# Side-chain swaps in a minibinder against a DUF3598 domain-containing protein

The starting design, a 93-residue minibinder, rested with helices 1 and 3 against its target, a DUF3598 domain-containing protein from Actinomycetota. All structures were predicted, and every binding outcome was computed from them rather than measured.

Target sequence: MRAAISKMPIIAEHLGEWRGEYIHIAADGTIVDRHASHLYCRIPEDGSFDILQTNTYTWADGREEAFDFGGRLDENGVCHFDTDRIVGEMSQVDDQTIVLTWSYKDDPDNYLYELIQLSRDGRHKCRTWQWMDGDRLVKRTVINEFKVA

Starting design: SELTLEEMIIQVNRLRDVANEAKKAGDKEAFEKRLDNLVQFTKDSLRELKERGSDPDEIKFFMNYGIKQLKYIIDDPEEVEEYEKQFQEIINQ

Modelled complex:
Amino acid sequence: MRAAISKMPIIAEHLGEWRGEYIHIAADGTIVDRHASHLYCRIPEDGSFDILQTNTYTWADGREEAFDFGGRLDENGVCHFDTDRIVGEMSQVDDQTIVLTWSYKDDPDNYLYELIQLSRDGRHKCRTWQWMDGDRLVKRTVINEFKVA
Amino acid sequence: SELTLEEMIIQVNRLRDVANEAKKAGDKEAFEKRLDNLVQFTKDSLRELKERGSDPDEIKFFMNYGIKQLKYIIDDPEEVEEYEKQFQEIINQ
């Protein structure tokens, strides 16, 4: 915990619960999916990870999925995720901004580039994903999330 | 009981938020009281971290985090600088 906070200070502003919406957009601009999101971001007491986030997605038809993302900071302040489902890394690039690159393990020729920007008051964040098939854009995801009071 | 660093951060965030609410509402008296609560909590937390022998990088991080939160809600940079000096004095004792 202590090393993570020192090496990637923006984590402190992401702690807690967030709610929002994902909108998935095909390369031609068509909305192909949308769902609600709930994020719970914390520093686990058992030291299993430097940061742990649970994402819960809810669709209008009542379908729900949940995924855990655990990260470990390296000596350069880069946070690495390596779960059963995804592999990737994130870095803080300024006081409000995180950049991630990651991929699904069952789809190794594709990757995602994600930008996370935090509002100055720390109560909103917007996230964008670019879904890449090699060097070709397949779709985008846009996400807006607000801190739960 | 003792607050963890995470709990201290969450409380700083909460105290900053309620002070900022008063500022946005133009309630000067409430803002000044709530700002004082944030400043005092930050000082008490720094003293606690130092007294329990926390990692110096952890203490420095929390001080800088507190200063960042003050910058969000205090318009006068000289006022922020004065609080920064007070925080430094605590960790240098």
């Amino acid at each position: 915990m202590r090393a993570a906070i020192s090496k990637m200070p923006i984590i402190a502003e992401h702690l807690g619960e967030w709610r929002g919406e994902y909108i998935h957009i095909a390369a031609d601009g068509t909305i192909v999916d949308r769902h609600a999101s709930h994020l719970y971001c914390r520093i686990p007491e058992d030291g299993s990870f430097d940061i742990l986030q649970t994402n819960t997605y809810t669709w209008a038809d009542g379908r729900e999925e949940a995924f855990d993302f655990g990260g470990r900071l390296d000596e350069n302040g880069v946070c690495h995720f390596d779960t059963d489902r995804i592999v990737g890394e994130m870095s803080q690039v300024d006081d409000q901004t995180i950049v991630l690159t990651w991929s699904y393990k069952d789809d190794p020729d594709n990757y995602l580039y994600e930008l996370i920007q935090l509002s100055r008051d720390g109560r909103h964040k917007c996230r964008t994903w670019q879904w890449m098939d090699g060097d070709r854009l397949v779709k985008r995801t846009v996400i807006n999330e607000f801190k739960v009071a | 009981s003792e607050l963890t660093l995470e709990e201290m951060i969450i409380q700083v965030n909460r105290l900053r938020d309620v002070a900022n609410e008063a500022k946005k509402a133009g309630d000067k008296e409430a803002f000044e009281k709530r700002l004082d609560n944030l400043v005092q909590f930050t000082k008490d937390s720094l003293r606690e971290l130092k007294e329990r022998g926390s990692d110096p990088d952890e203490i420095k991080f929390f001080m800088n985090y507190g200063i960042k939160q003050l910058k969000y809600i205090i318009d006068d940079p000289e006022e922020v600088e004065e609080y920064e000096k007070q925080f430094q004095e605590i960790i240098n004792q």

On binder helix 1, L5 lay against target M1, I9 met target A12, and D17 formed a salt bridge with target R123. On helix 3, F61 covered target I5, P9 and A12, while Y65 leaned on target A12 and E13. Binder K68 paired with target E13 and hydrogen-bonded to the backbone of target D95. Binder Y72 lay along target R120, hydrogen-bonding to its backbone and to target E13.

## 1. F61Y and Q69M

The mutant carrying F61Y and Q69M was predicted to bind worse than the start. Binder F61 had covered a nonpolar patch, while Q69 had only grazed target E13. Burying a new hydroxyl may have been costly, but the mutant could not be placed reliably on the target, and neither swap was tested alone.

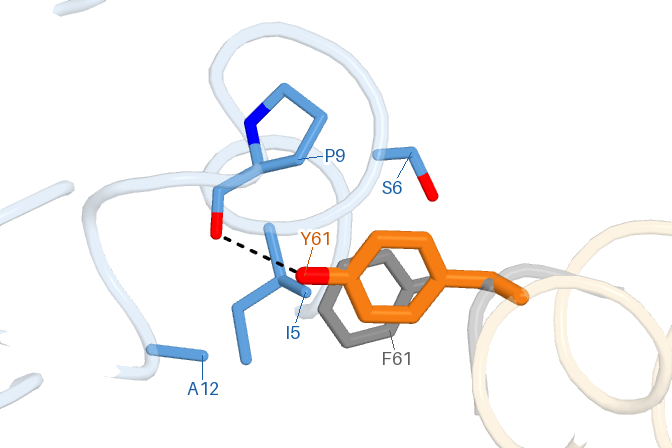
F61Y beside target I5, S6, P9 and A12, with the old side chain gray, the new one orange and target residues blue. These views use one predicted model apiece and draw its polar contacts as dashes; some don't hold up in repeat predictions, and the text doesn't count them.

## 2. L5A

L5A, near the beginning of helix 1, was predicted to be deleterious. The leucine had touched target M1, which a methyl group might not reach. No dependable complex emerged, so lost hydrophobic contact remained an inference.

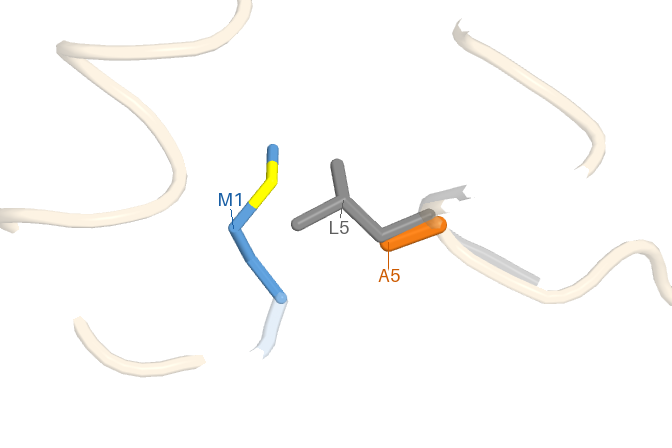
L5A shown with target M1.

## 3. F61I

With F61I on helix 3, the design was predicted to bind worse. Isoleucine kept the position nonpolar but replaced the ring over target I5, P9 and A12 with a β-branched side chain. That shape may have fitted the patch or the helix poorly, although the modelled arrangement was too uncertain to tell.

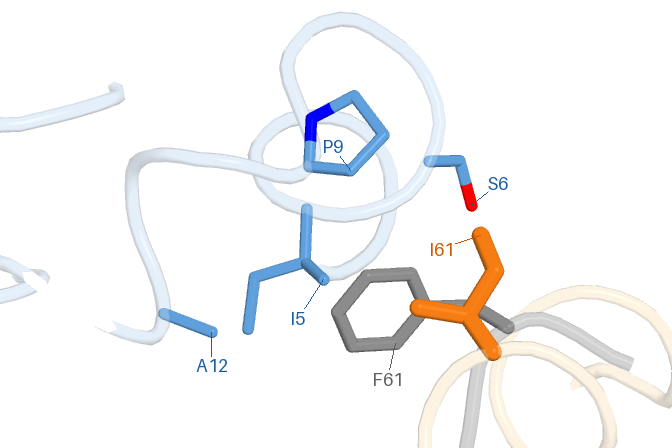
F61I beside target I5, S6, P9 and A12.

## 4. Y65F and Y72F

Together, Y65F and Y72F were predicted to be neutral, and they were not kept. Binder F65 stayed on target A12 but left E13. Binder F72 gave up the tyrosine's hydrogen bonds and shifted from target R120 to D121. Elsewhere, binder I9 reached target L15, and binder R16 bonded to the backbone of target D121. The hydroxyls appeared dispensable, perhaps because the new contacts compensated.

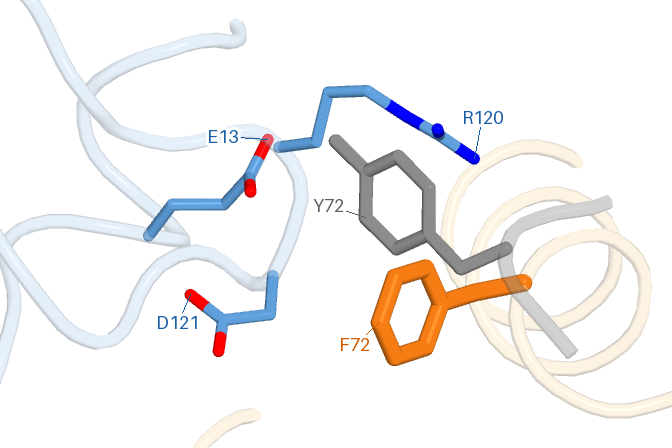
Y72F with target E13, R120 and D121.

## 5. I9A

The I9A mutant was predicted to bind far worse. This helix 1 isoleucine had rested on target A12, and without it the binder found no convincing placement. Its nonpolar bulk probably helped seat the helix against so small a target side chain.

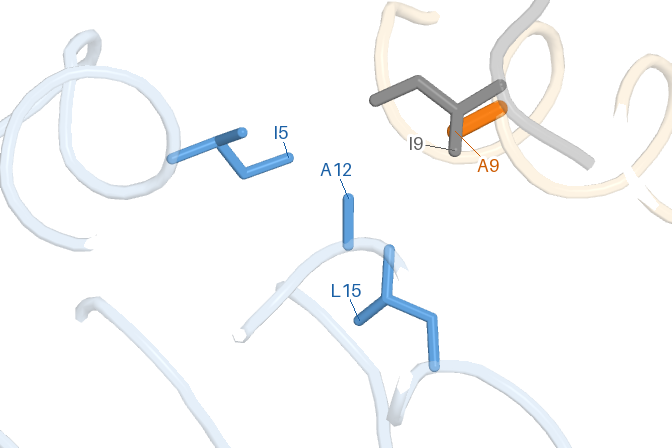
I9A near target I5, A12 and L15.

## 6. F61Y and Y72N

Combining F61Y with Y72N was predicted to be deleterious, leaving the start as the best design so far. The swaps added a hydroxyl at the target's nonpolar patch and removed the ring alongside target R120. Without a trustworthy model of the complex, or a test of either swap alone, the loss could not be assigned.

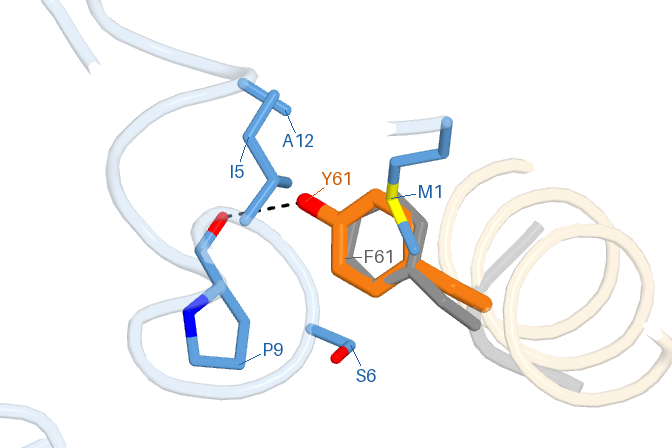
F61Y among target M1, I5, S6, P9 and A12.

## 7. Q69K

Q69K on helix 3 was predicted to bind better and became the best design so far. Where glutamine had only brushed target E13, lysine formed a salt bridge, joining binder K68 at that carboxylate. Binder Y65 also gained a hydrogen bond to target E13, and binder R16 and Y72 engaged target D121. The charge pairing and accompanying gains plausibly outweighed contacts lost at target M1 and D95.

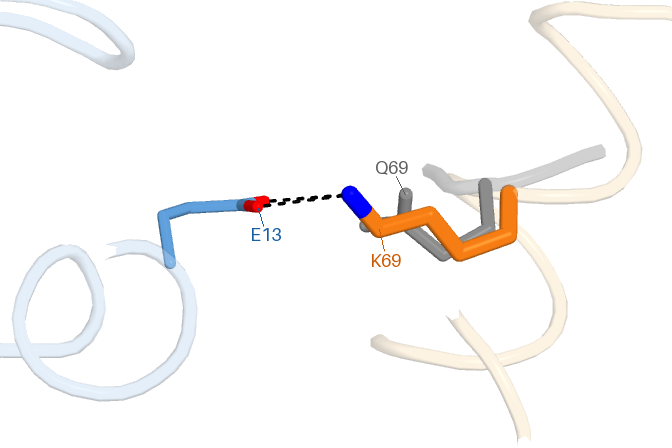
Q69K beside target E13.

## 8. N13Q and R16M

Adding N13Q and R16M on helix 1 was predicted to be strongly beneficial, and both were carried forward with K69. Binder N13 had scarcely met the target, whereas glutamine, one methylene longer, hydrogen-bonded to the backbone of target D121. Binder M16 lay against that same loop residue, giving up the arginine's backbone bond. Binder K68 also recovered its bond to target D95. The pair may have gripped the loop more snugly, but their separate contributions were unresolved.

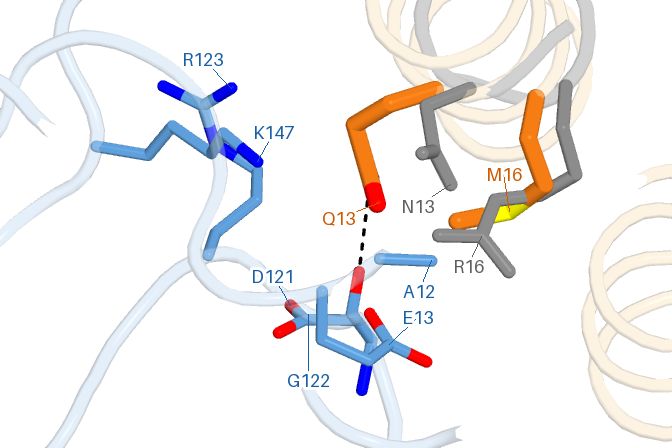
N13Q and R16M with target A12, E13, D121, G122, R123 and K147.

## 9. Y72D

Compared with the best design so far, Y72D was predicted to bind far worse. The tyrosine had spanned target R120 and D121, but aspartate held no lasting contact. Binder Q13 and M16 also let go of target D121, with Q13 turning to target A12 and K147. Losing the ring and placing a negative charge near an acidic residue probably both hurt.

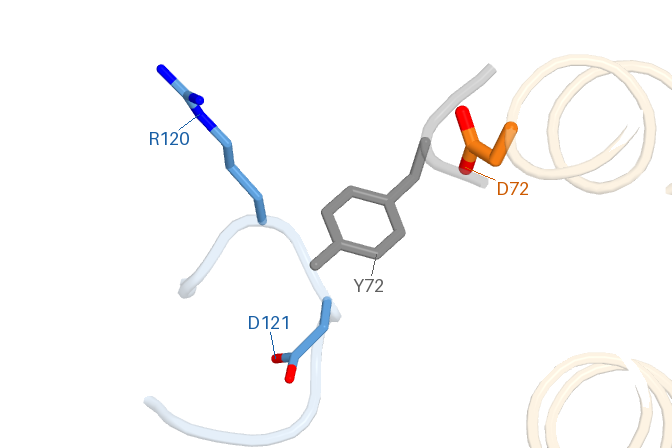
Y72D next to target R120 and D121.

## 10. I10Q and D17I

The helix 1 swaps I10Q and D17I were predicted to be strongly deleterious together. Binder Q10 made fuller contact with target L15 than isoleucine had, but I17 lost the aspartate's salt bridge to target R123 and hardly reached the target. Binder E21 paired with that arginine instead, while Q13 switched from target D121 to K147. Disrupting the original charge pair was a plausible cause, though I10Q could have contributed.

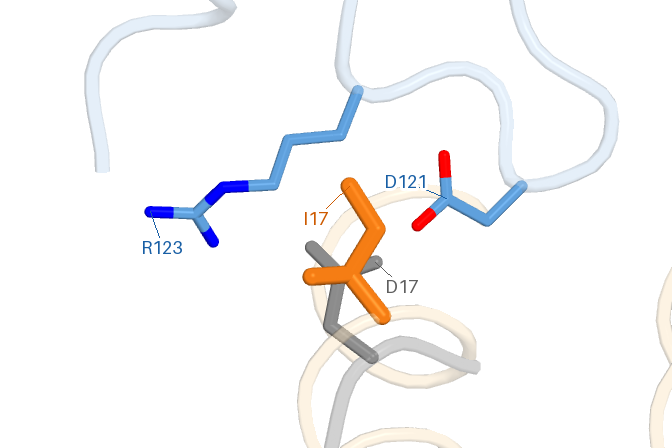
D17I beside target D121 and R123.

## 11. Y72V

The Y72V mutant was predicted to bind worse. Valine retained the tyrosine's contact with target D121 but not R120, and binder Y65 and K68 no longer pressed against target E13. A small nonpolar side chain seemed to replace only part of the ring's surface, consistent with a milder loss than for aspartate.

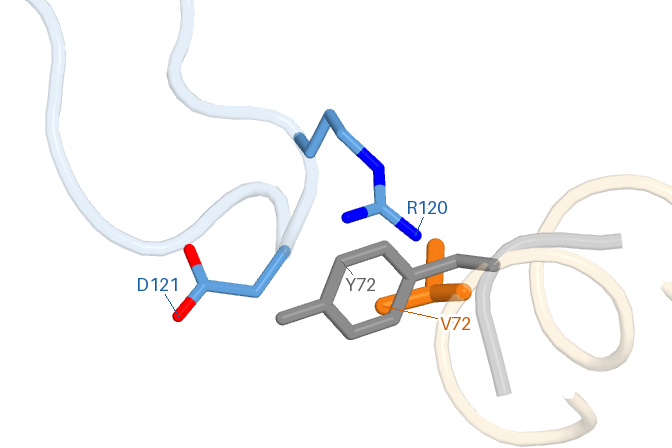
Y72V with target R120 and D121.

## 12. Q13K

Q13K was predicted to be strongly deleterious. Lysine exchanged the glutamine's bond to target D121 for backbone bonds to target E13 and G122, but brought its positive charge close to target K147. Binder M16 also lost its hold on target D121. Repulsion and the disturbed loop contacts likely cost more than the new hydrogen bonds returned.

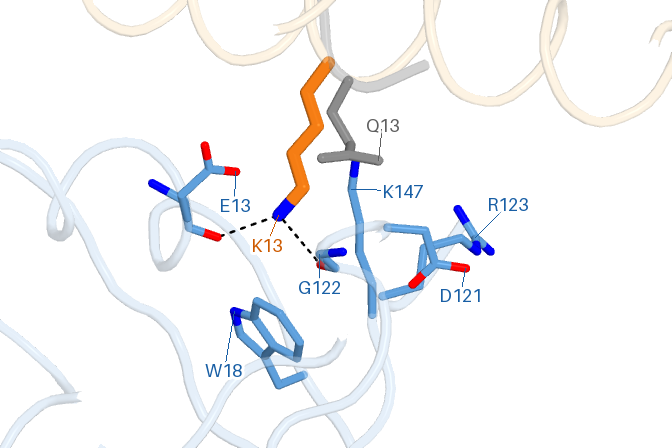
Q13K among target E13, W18, D121, G122, R123 and K147.

## 13. F61A

With F61A, the design was predicted to bind better, making it the best design so far. Alanine kept the ring's contacts with target I5 and S6 and gave up P9 and A12. Binder L5 and I9 now reached target I5, and binder K68 hydrogen-bonded to target Q96. Removing bulk may have let both helices settle closer, which isoleucine or tyrosine might not have allowed, although those were tried in an earlier background.

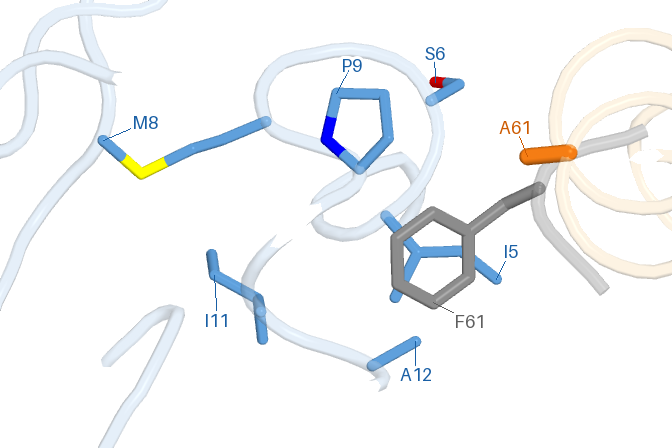
F61A beside target I5, S6, M8, P9, I11 and A12.

## 14. E58Y and Y72W

The mutant with E58Y and Y72W on helix 3 was predicted to bind far worse. Binder Y58 preserved the glutamate's contacts with target R2 and A3 and added a backbone bond to R2, while W72 still covered target R120 and D121. Only the bond from binder K68 to target Q96 disappeared, so the contacts did little to explain so large a drop. Losing an acid near target R2 or enlarging the ring at binder position 72 could each have mattered.

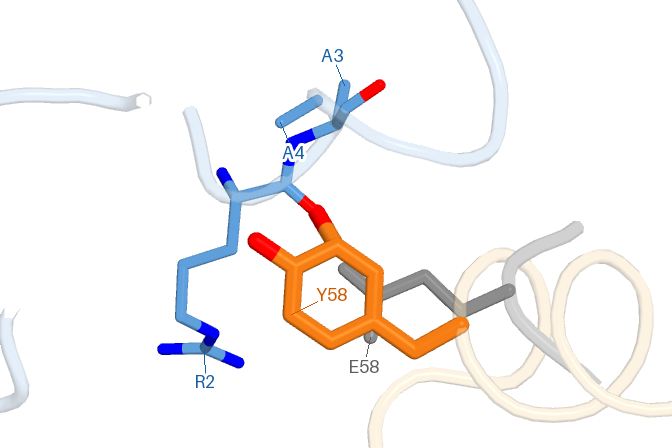
E58Y with target R2, A3 and A4.

## 15. K69S

K69S was predicted to be strongly deleterious and was not kept. Short, uncharged serine made no persistent target contact, removing the lysine's salt bridge to target E13, and binder K68 lost its bond to target Q96. Together with Q69K, this pointed to a need for a long, positive side chain here.

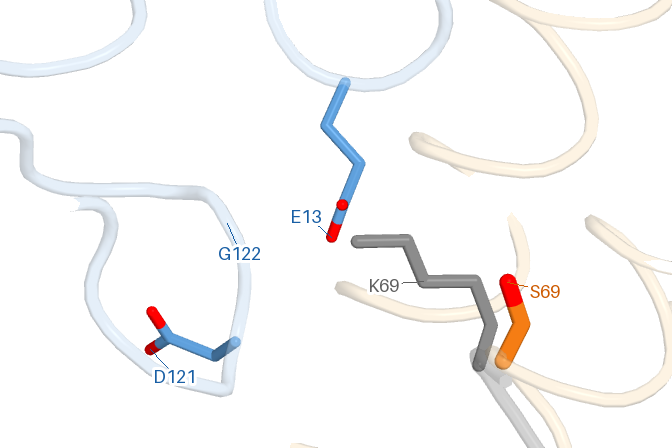
K69S near target E13, D121 and G122.

## The final design and what the predictions favor

The best design overall was mutant 13, carrying N13Q, R16M, F61A and Q69K. It was predicted to bind far better than the start, with a confidently modelled interface.

Final design: SELTLEEMIIQVQRLMDVANEAKKAGDKEAFEKRLDNLVQFTKDSLRELKERGSDPDEIKAFMNYGIKKLKYIIDDPEEVEEYEKQFQEIINQ

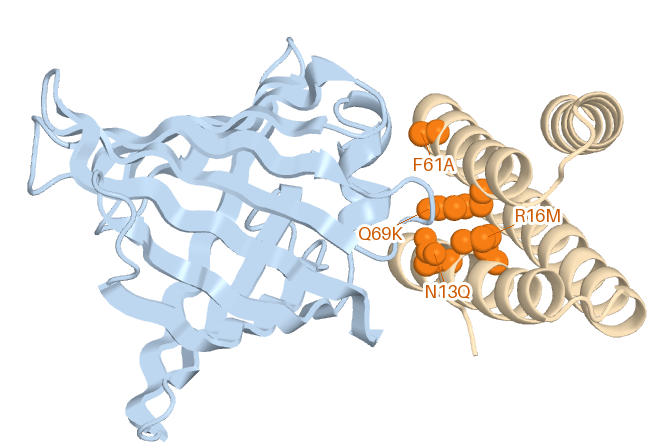
The final complex, with the target pale blue, the binder pale orange and side chains that differ from the start as orange spheres.

On binder helix 1, the predictions favor nonpolar bulk at L5 and especially I9, which faced target I5, A12 and L15. Further along, they favor Q13 and M16 as a pair against target D121, and probably an acid at position 17 for target R123.

On binder helix 3, they favor a small side chain at position 61 and lysine at 69, joining the unvaried K68 at target E13. Tyrosine at binder position 72 suited target R120 and D121, while phenylalanines at 65 and 72 were tolerated together in the starting design.

The predictions argue against trimming binder L5, I9 or K69, putting a positive charge at position 13 beside target K147, using isoleucine at 61, or replacing Y72 with a small or acidic residue.